User: The target is a bacterial cytidine deaminase: MTREELIEEAFKAMENSYAPYSNFHVGAAVLTKDGKVFWGANIENASFGATNCGERSAIFAAYSNGYRKETIEALAIVSDGDRIAAPCGICRQVLSELITGDTPIYLSNRKDEMDTCMNELLPYQFTTEDVCR

The starting minibinder is: GEIVERLTREVVEAVEAGDIERALEKFEELMDYYYEEMGYIDPSSEMAFRMGKSGKGSEEQKREILYESAIEMYEDYEEWDYYHNQ

Structure prediction before any mutation:
């Protein structure tokens, strides 16, 4: 499965978004090394603290199906805003534990794309020894 | 940064003055600067902006969301800037 195909899986997942309060929709797709794809979409709640991110749903689905950090190949996170959205602070903490720091993360809003990884999103959590020889 | 500090202060001042339209204007400027610098935005900031512009919620709720999200953007940007530009 290509990078572009995984991004399209994330946009398909975004169609399941439930965002009546913000009208901001997020989709995510987790690709496993054995070729499985797990979808996630943001699910809002009137109590905004109970809102769940699309990427967190996707990675939790992979883990609930027996996958672990070493078996995650890549992640795509997409949204319908004018600005590319990265994982929120809570989801950055979740992903920093649940995927390897160099696992590719593809971000898109259809107009623009950005490739990143948790090592770039949370650099202050890594020492030079963790990244350099 | 001086720019993100100024924009954040302008959002806070507008919120404290009860000027939701000016708060939204400065919040969008803050989001734009953050995005130009980092290449992405936190979804909570986009959600706060859209909630602030909506016809839903009280003026007080909108001011609170914009205030809290502006502070979070400022702190996140300052931390990012420290580790990438030192």
């Amino acid at each position: 499965m290509t990078r572009e195909e995984l991004i399209e899986e994330a946009f398909k997942a975004m169609e399941n978004s439930y965002a009546p309060y913000s009208n901001f929709h997020v989709g995510a797709a987790v690709l496993t090394k054995d070729g499985k794809v797990f979808w996630g979409a943001n699910i809002e709640n009137a109590s905004f603290g109970a809102t769940n991110c699309g990427e967190r749903s996707a990675i939790f689905a992979a883990y609930s199906n027996g996958y672990r950090k070493e078996t995650i190949e890549a992640l795509a996170i997409v949204s319908d805003g004018d600005r590319i959205a990265a994982p929120c602070g809570i989801c950055r903490q979740v992903l920093s534990e649940l995927i390897t720091g160099d696992t590719p993360i593809y971000l898109s809003n259809r107009k623009d794309e950005m490739d990143t990884c948790m090592n770039e999103l949370l650099p202050y959590q890594f020492t030079t020894e963790d990244v350099c020889r | 940064g001086e720019i993100v500090e100024r924009l954040t202060r302008e959002v806070v001042e507008a919120v404290e003055a009860g000027d939701i339209e000016r708060a939204l204007e400065k919040f969008e400027e803050l989001m734009d600067y953050y995005y130009e610098e980092m290449g992405y935005i936190d979804p909570s900031s986009e959600m706060a902006f859209r909630m602030g512009k909506s016809g839903k919620g009280s003026e007080e709720q909108k001011r609170e969301i914009l205030y809290e999200s502006a502070i979070e953007m400022y702190e996140d940007y300052e931390e990012w800037d420290y580790y990438h530009n030192q």

Where do they meet?

Reply: The binder's second helix and following loop lie against target Arg83 through Ala86. Its third helix covers target Ser22, Phe24 and Phe48, and its fourth reaches target Arg92. All structures and outcomes here are computed, with each effect judged by scoring a modelled interface rather than by measurement.

User: What do the binder substitutions D32A, Y40I, E46L and E79W do together?

Reply: Binder Asp32 and Glu46 form salt bridges with target Arg83, Tyr40 rests on target Ile84, Ala86, Met114 and Leu121, and Glu79 touches target Tyr124. The variant is predicted to diminish binding. Its placement is uncertain, but losing both salt bridges and an aromatic ring could explain the drop.

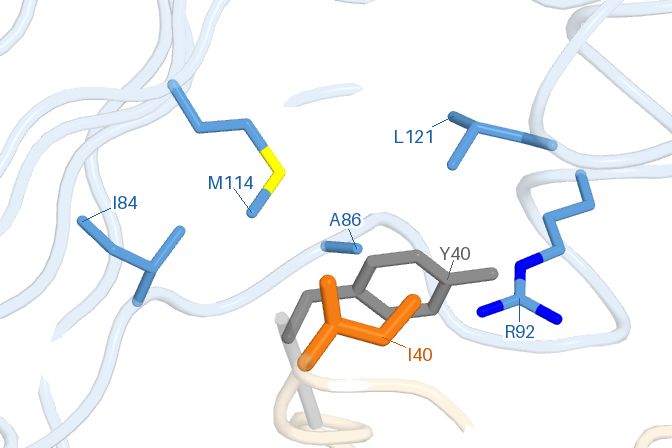
Y40I near target Ile84, Ala86, Met114 and Leu121, with the old side chain gray, the new orange and target residues blue. These views use one predicted model apiece and draw its polar contacts as dashes; the text counts only contacts that most of the models share.

User: What about I3V, D42S and M47Q?

Reply: Binder Ile3 has no stable contact, Asp42 touches target Cys88, and Met47 meets target Ser22, Phe24 and Glu44. The score hardly moves. Ser42 keeps target Cys88 and Gln47 keeps only target Phe24, suggesting some tolerance at both positions.

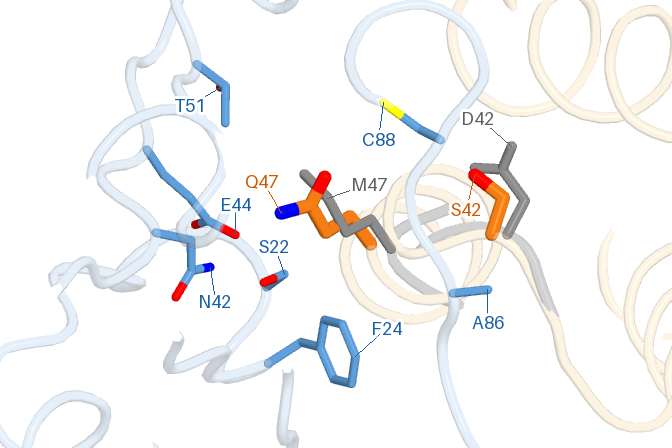
M47Q and D42S near target Ser22, Phe24, Glu44 and Cys88.

User: And D32N, M47P and R50M?

Reply: Besides binder Asp32 and Met47, this replaces Arg50, which lies along target Ser22 through Phe24 and hydrogen-bonds to the Asn23 backbone. The calculation strongly disfavors it. No reliable arrangement emerges; proline may disrupt the third helix, though its effect is not isolated.

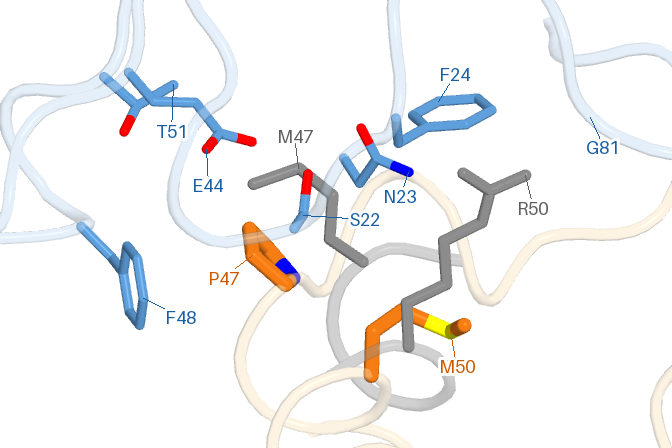
R50M and M47P, laid onto the earlier pose, near target Ser22, Asn23 and Phe24.

User: How do V4A, P43N and D76I fare?

Reply: Binder Val4 has no stable contact, Pro43 begins the third helix against target Phe24, Ala85, Pro87 and Cys88, and Asp76 pairs with target Arg92. This variant is predicted to boost binding and becomes the reference, the design that is edited and compared against. Asn43 hydrogen-bonds to target Glu55 and, backbone to backbone, target Ala86, while Ile76 leans on target Arg92. Unlike proline, asparagine can donate hydrogen bonds, which may contribute.

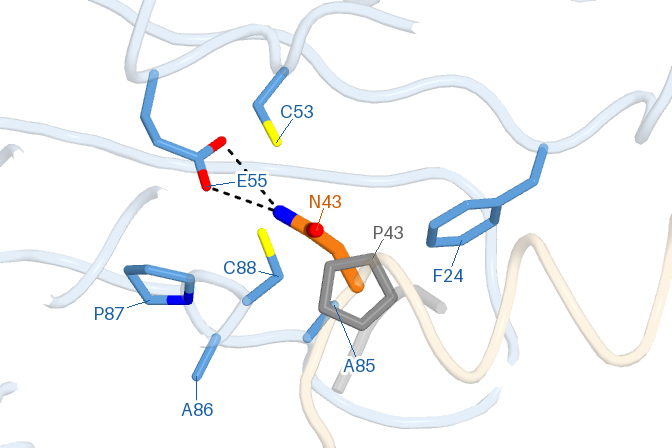
P43N near target Phe24, Glu55 and Ala86.

User: What happens with M31K, N43I and R50T?

Reply: Binder Met31 touches target Arg83, while Asn43 and Arg50 make the bonds just described. The result is inferior by the score. Ile43 keeps the backbone bond but loses target Glu55, Thr50 reaches only target Ser22, and Lys31 grazes target Arg83, whose salt bridge to binder Glu46 disappears. Lost polar bonds and charge repulsion are plausible causes.

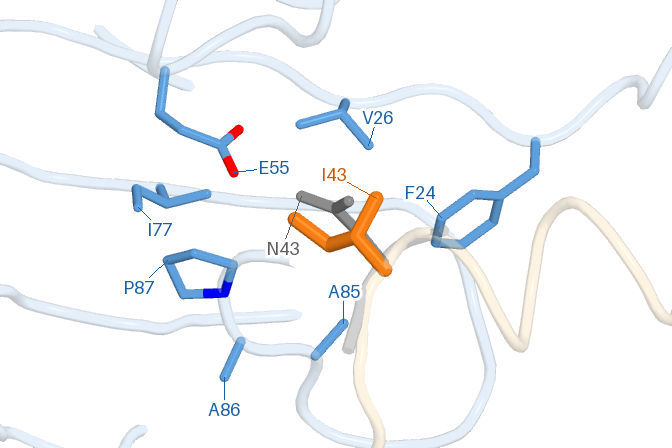
N43I near target Val26, Glu55, Ala85 and Ala86.

User: And R50E alone?

Reply: Binder Arg50 contacts target Ser22, Phe24 and the Asn23 backbone. Predicted binding is essentially unchanged. Glu50 keeps the packing without the hydrogen bond, so that bond and the positive charge appear dispensable.

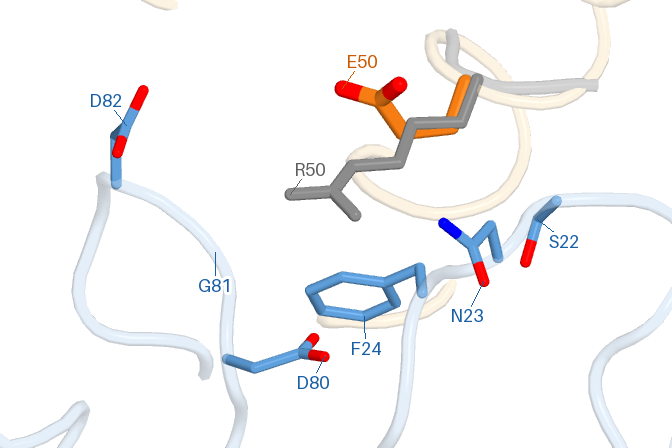
R50E near target Ser22, Asn23 and Phe24.

User: What does D42P do?

Reply: Binder Asp42 touches target Cys88 from the loop before the third helix. The calculation favors proline, making this the reference. Pro42 touches the same residue, so contacts do not explain the gain; it may stiffen the loop in a suitable shape.

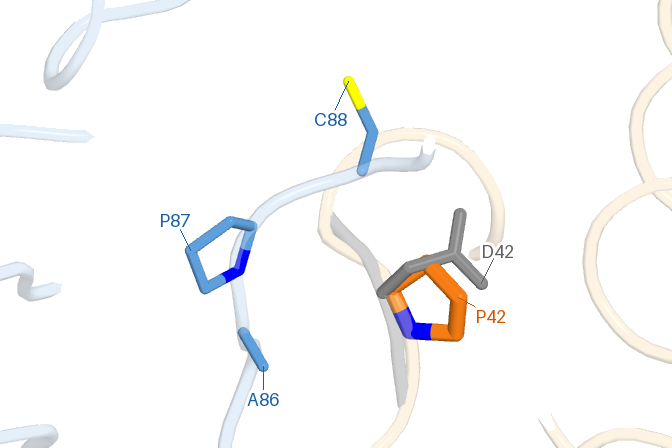
D42P near target Ala86, Pro87 and Cys88.

User: What about G57L?

Reply: Binder Gly57, in the loop after the third helix, just brushes target Phe48. The variant scores level with the reference and is not kept. Leu57 reaches target Tyr21 and Ala46, but binder Gln61 loses target Ala46 and Phe48, perhaps cancelling the benefit.

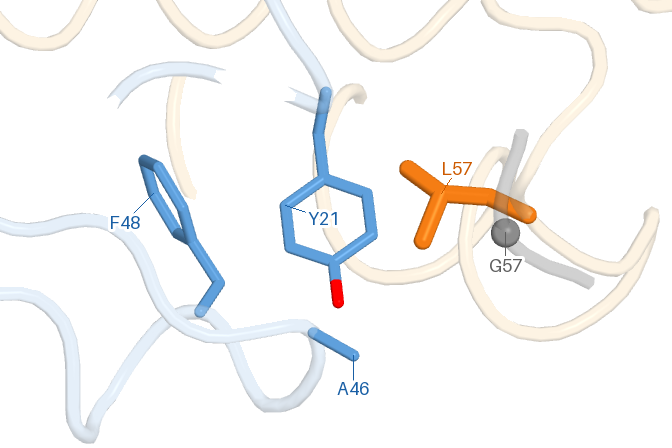
G57L near target Tyr21, Ala46 and Phe48.

User: Suppose G57L comes with I3T and M47Q?

Reply: Binder Gly57 and Ile3 sit as before, while Met47 now touches target Thr51. The calculation is indifferent. Gln47 hydrogen-bonds to target Thr51 and meets target Glu44 and Phe48, and Leu57 makes the same trade, apparently without net benefit.

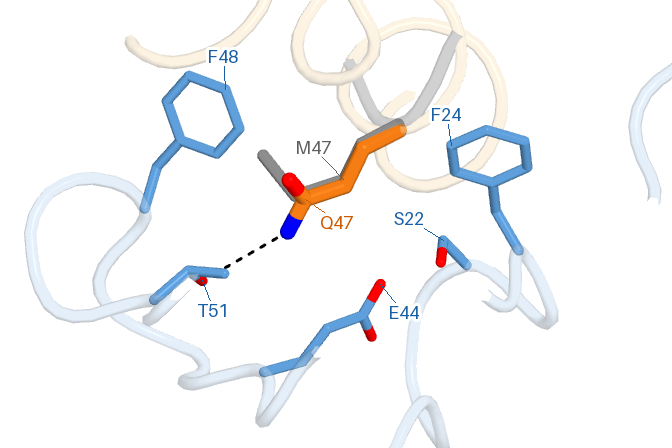
M47Q near target Glu44, Phe48 and Thr51.

User: And R9E, K56L, G57L and S69V?

Reply: Binder Arg9 and Ser69 lack stable contacts, Gly57 skims target Phe48, and Lys56 touches target Tyr21 and bonds to the target's Pro20 backbone. This variant is superior by the score and becomes the reference. Leu56 covers target Pro20 and Tyr21, Leu57 meets target Tyr21 and Ala46, and Val69 reaches target Phe48. Nonpolar packing around both aromatic rings probably helps, although G57L alone is neutral.

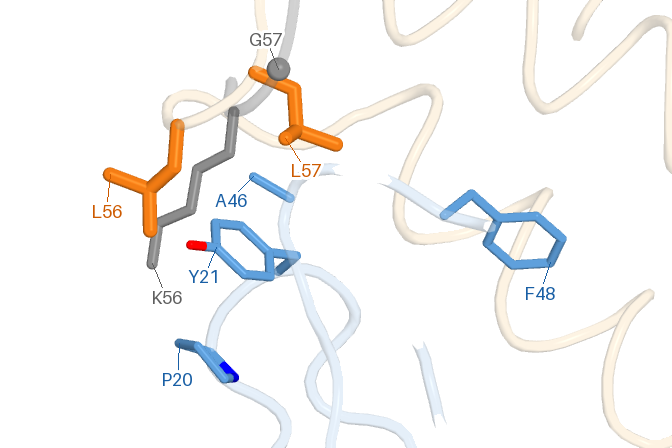
K56L and G57L near target Pro20, Tyr21, Ala46 and Phe48.

User: How does M47Q do by itself?

Reply: Binder Met47 now lies against target Glu44, Phe48 and Thr51. Predicted binding holds steady. Gln47 hydrogen-bonds to target Glu44, possibly offset by losses elsewhere, including a bond from binder Asn43 to target Ala86.

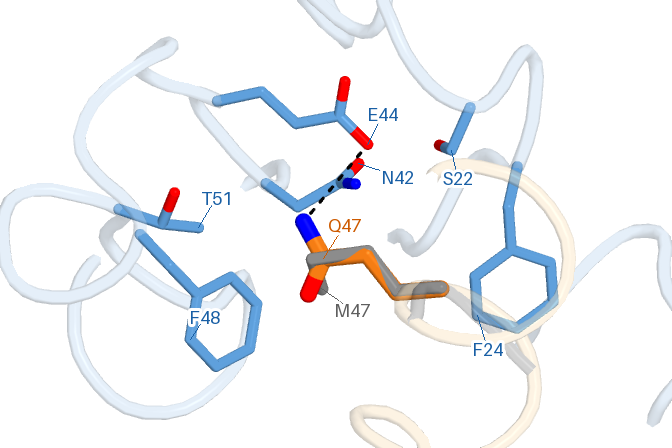
M47Q beside target Glu44, Phe48 and Thr51.

User: What about I3T, I20L and R63L?

Reply: These binder positions, in the first, second and fourth helices, make no lasting target contact. The score is about the same. Their replacements make none either, which likely explains it.

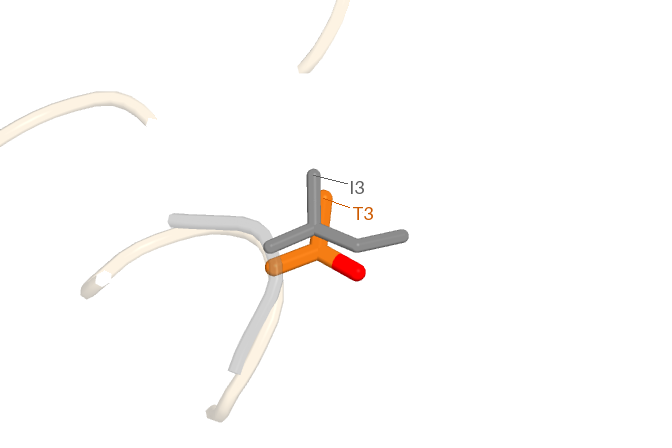
I3T, with no target residue near enough to draw.

User: And E68L, E72D and I76V?

Reply: In the binder's fourth helix, Glu68 grazes target Phe48, Glu72 touches target Gly89 and bonds to its backbone, and Ile76 meets target Arg92. The combination is predicted to diminish binding. Leu68 has no stable contact, Asp72 keeps only the hydrogen bond, and Val76 still meets target Arg92. The shorter side chains may fit less snugly, and binder Asn43 also loses contacts.

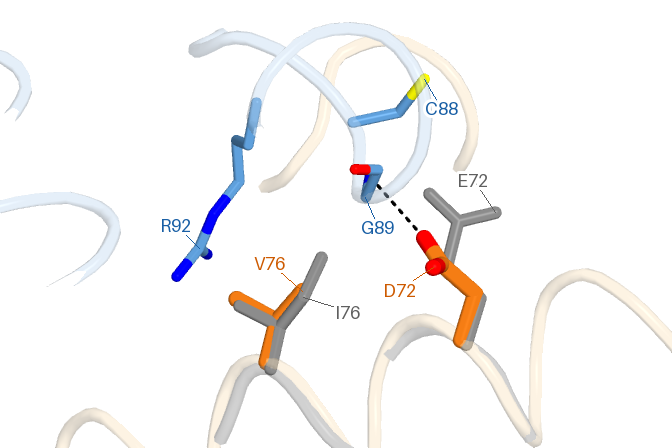
E72D and I76V near target Cys88, Gly89 and Arg92.

User: What do R50H, L56I and E72A give?

Reply: Binder Arg50 spans target Ser22 through Phe24, Leu56 covers target Pro20 and Tyr21, and Glu72 holds target Gly89. The calculation disfavors this variant. His50 retains only target Ser22, Ile56 only target Tyr21, and Ala72 nothing stable, so reduced coverage is the likely cost.

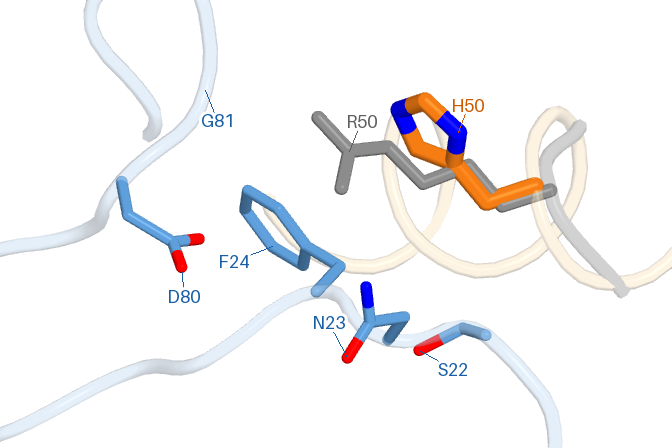
R50H near target Ser22, Asn23 and Phe24.

User: How about E46V, E68L, E72F and I76N?

Reply: Binder Glu46 touches target Phe24 and pairs with target Arg83; the others face target Phe48, Gly89 and Arg92, respectively. The variant is far inferior by the score. Val46 loses the salt bridge, Leu68 makes no stable contact, Phe72 leaves target Gly89, and binder Tyr35 releases target Ile84. These losses presumably outweigh a new hydrogen bond from Asn76 to target Arg92.

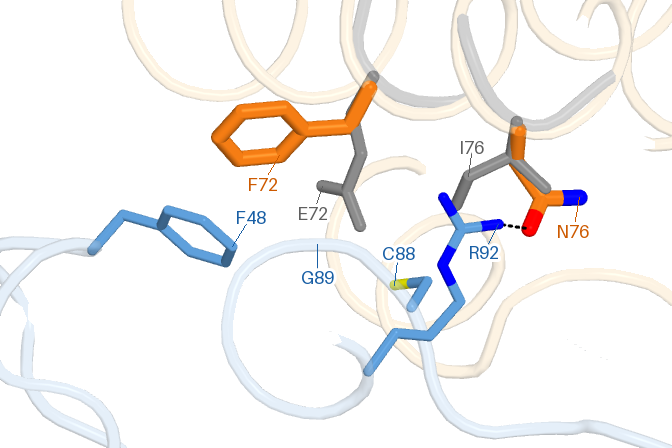
I76N and E72F near target Phe48, Gly89 and Arg92.

User: And E21D?

Reply: Binder Glu21, in the second helix, has no lasting target contact. The calculation shows no real preference. Asp21 also makes none and keeps the charge, which probably explains the tie.

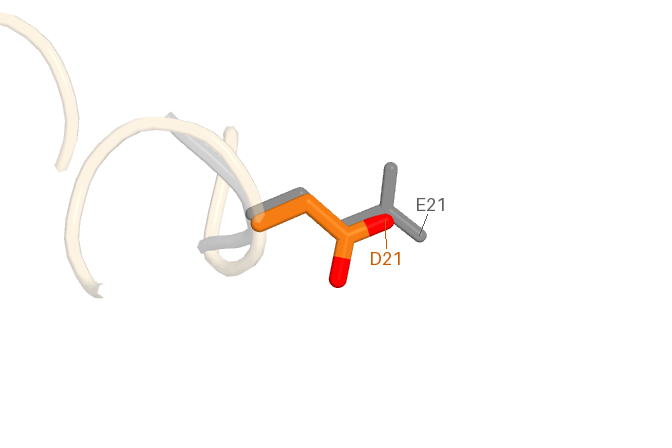
E21D, with no target residue near enough to draw.

User: Which design is best overall?

Reply: The one carrying V4A, R9E, D42P, P43N, K56L, G57L, S69V and D76I, which together are predicted to boost binding greatly over the start: GEIAERLTEEVVEAVEAGDIERALEKFEELMDYYYEEMGYIPNSSEMAFRMGKSGLLSEEQKREILYEVAIEMYEIYEEWDYYHNQ

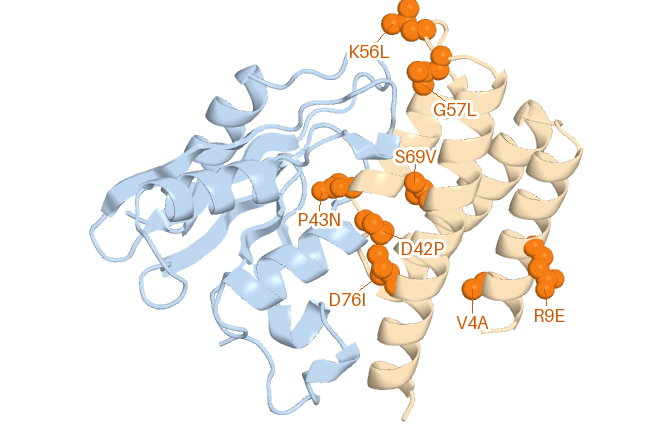
The whole final complex, target pale blue and binder pale orange, with side chains that differ from the start as orange spheres.

User: What does this target want from a binder?

Reply: The predictions favor a binder loop that pairs its backbone with target Ile84 and Ala86, followed by proline at binder position 42 and an asparagine at 43 that reaches target Glu55. They also favor nonpolar side chains at binder positions 56, 57 and 69 around target Tyr21 and Phe48, and isoleucine at 76 against target Arg92. Of these gains, only the proline's is isolated.

The best design retains binder Asp32 and Glu46 as acidic partners for target Arg83, aromatic Tyr35 and Tyr40 over target Ile84, and Glu72 at target Gly89. Binder position 47 accepts methionine or glutamine, and 50 seems to need enough reach for target Phe24, with either charge.

Judging from combined substitutions, the predictions disfavor removing those acids, shortening position 72, or putting proline within the third helix at 47. Substitutions confined to positions without target contacts make little computed difference.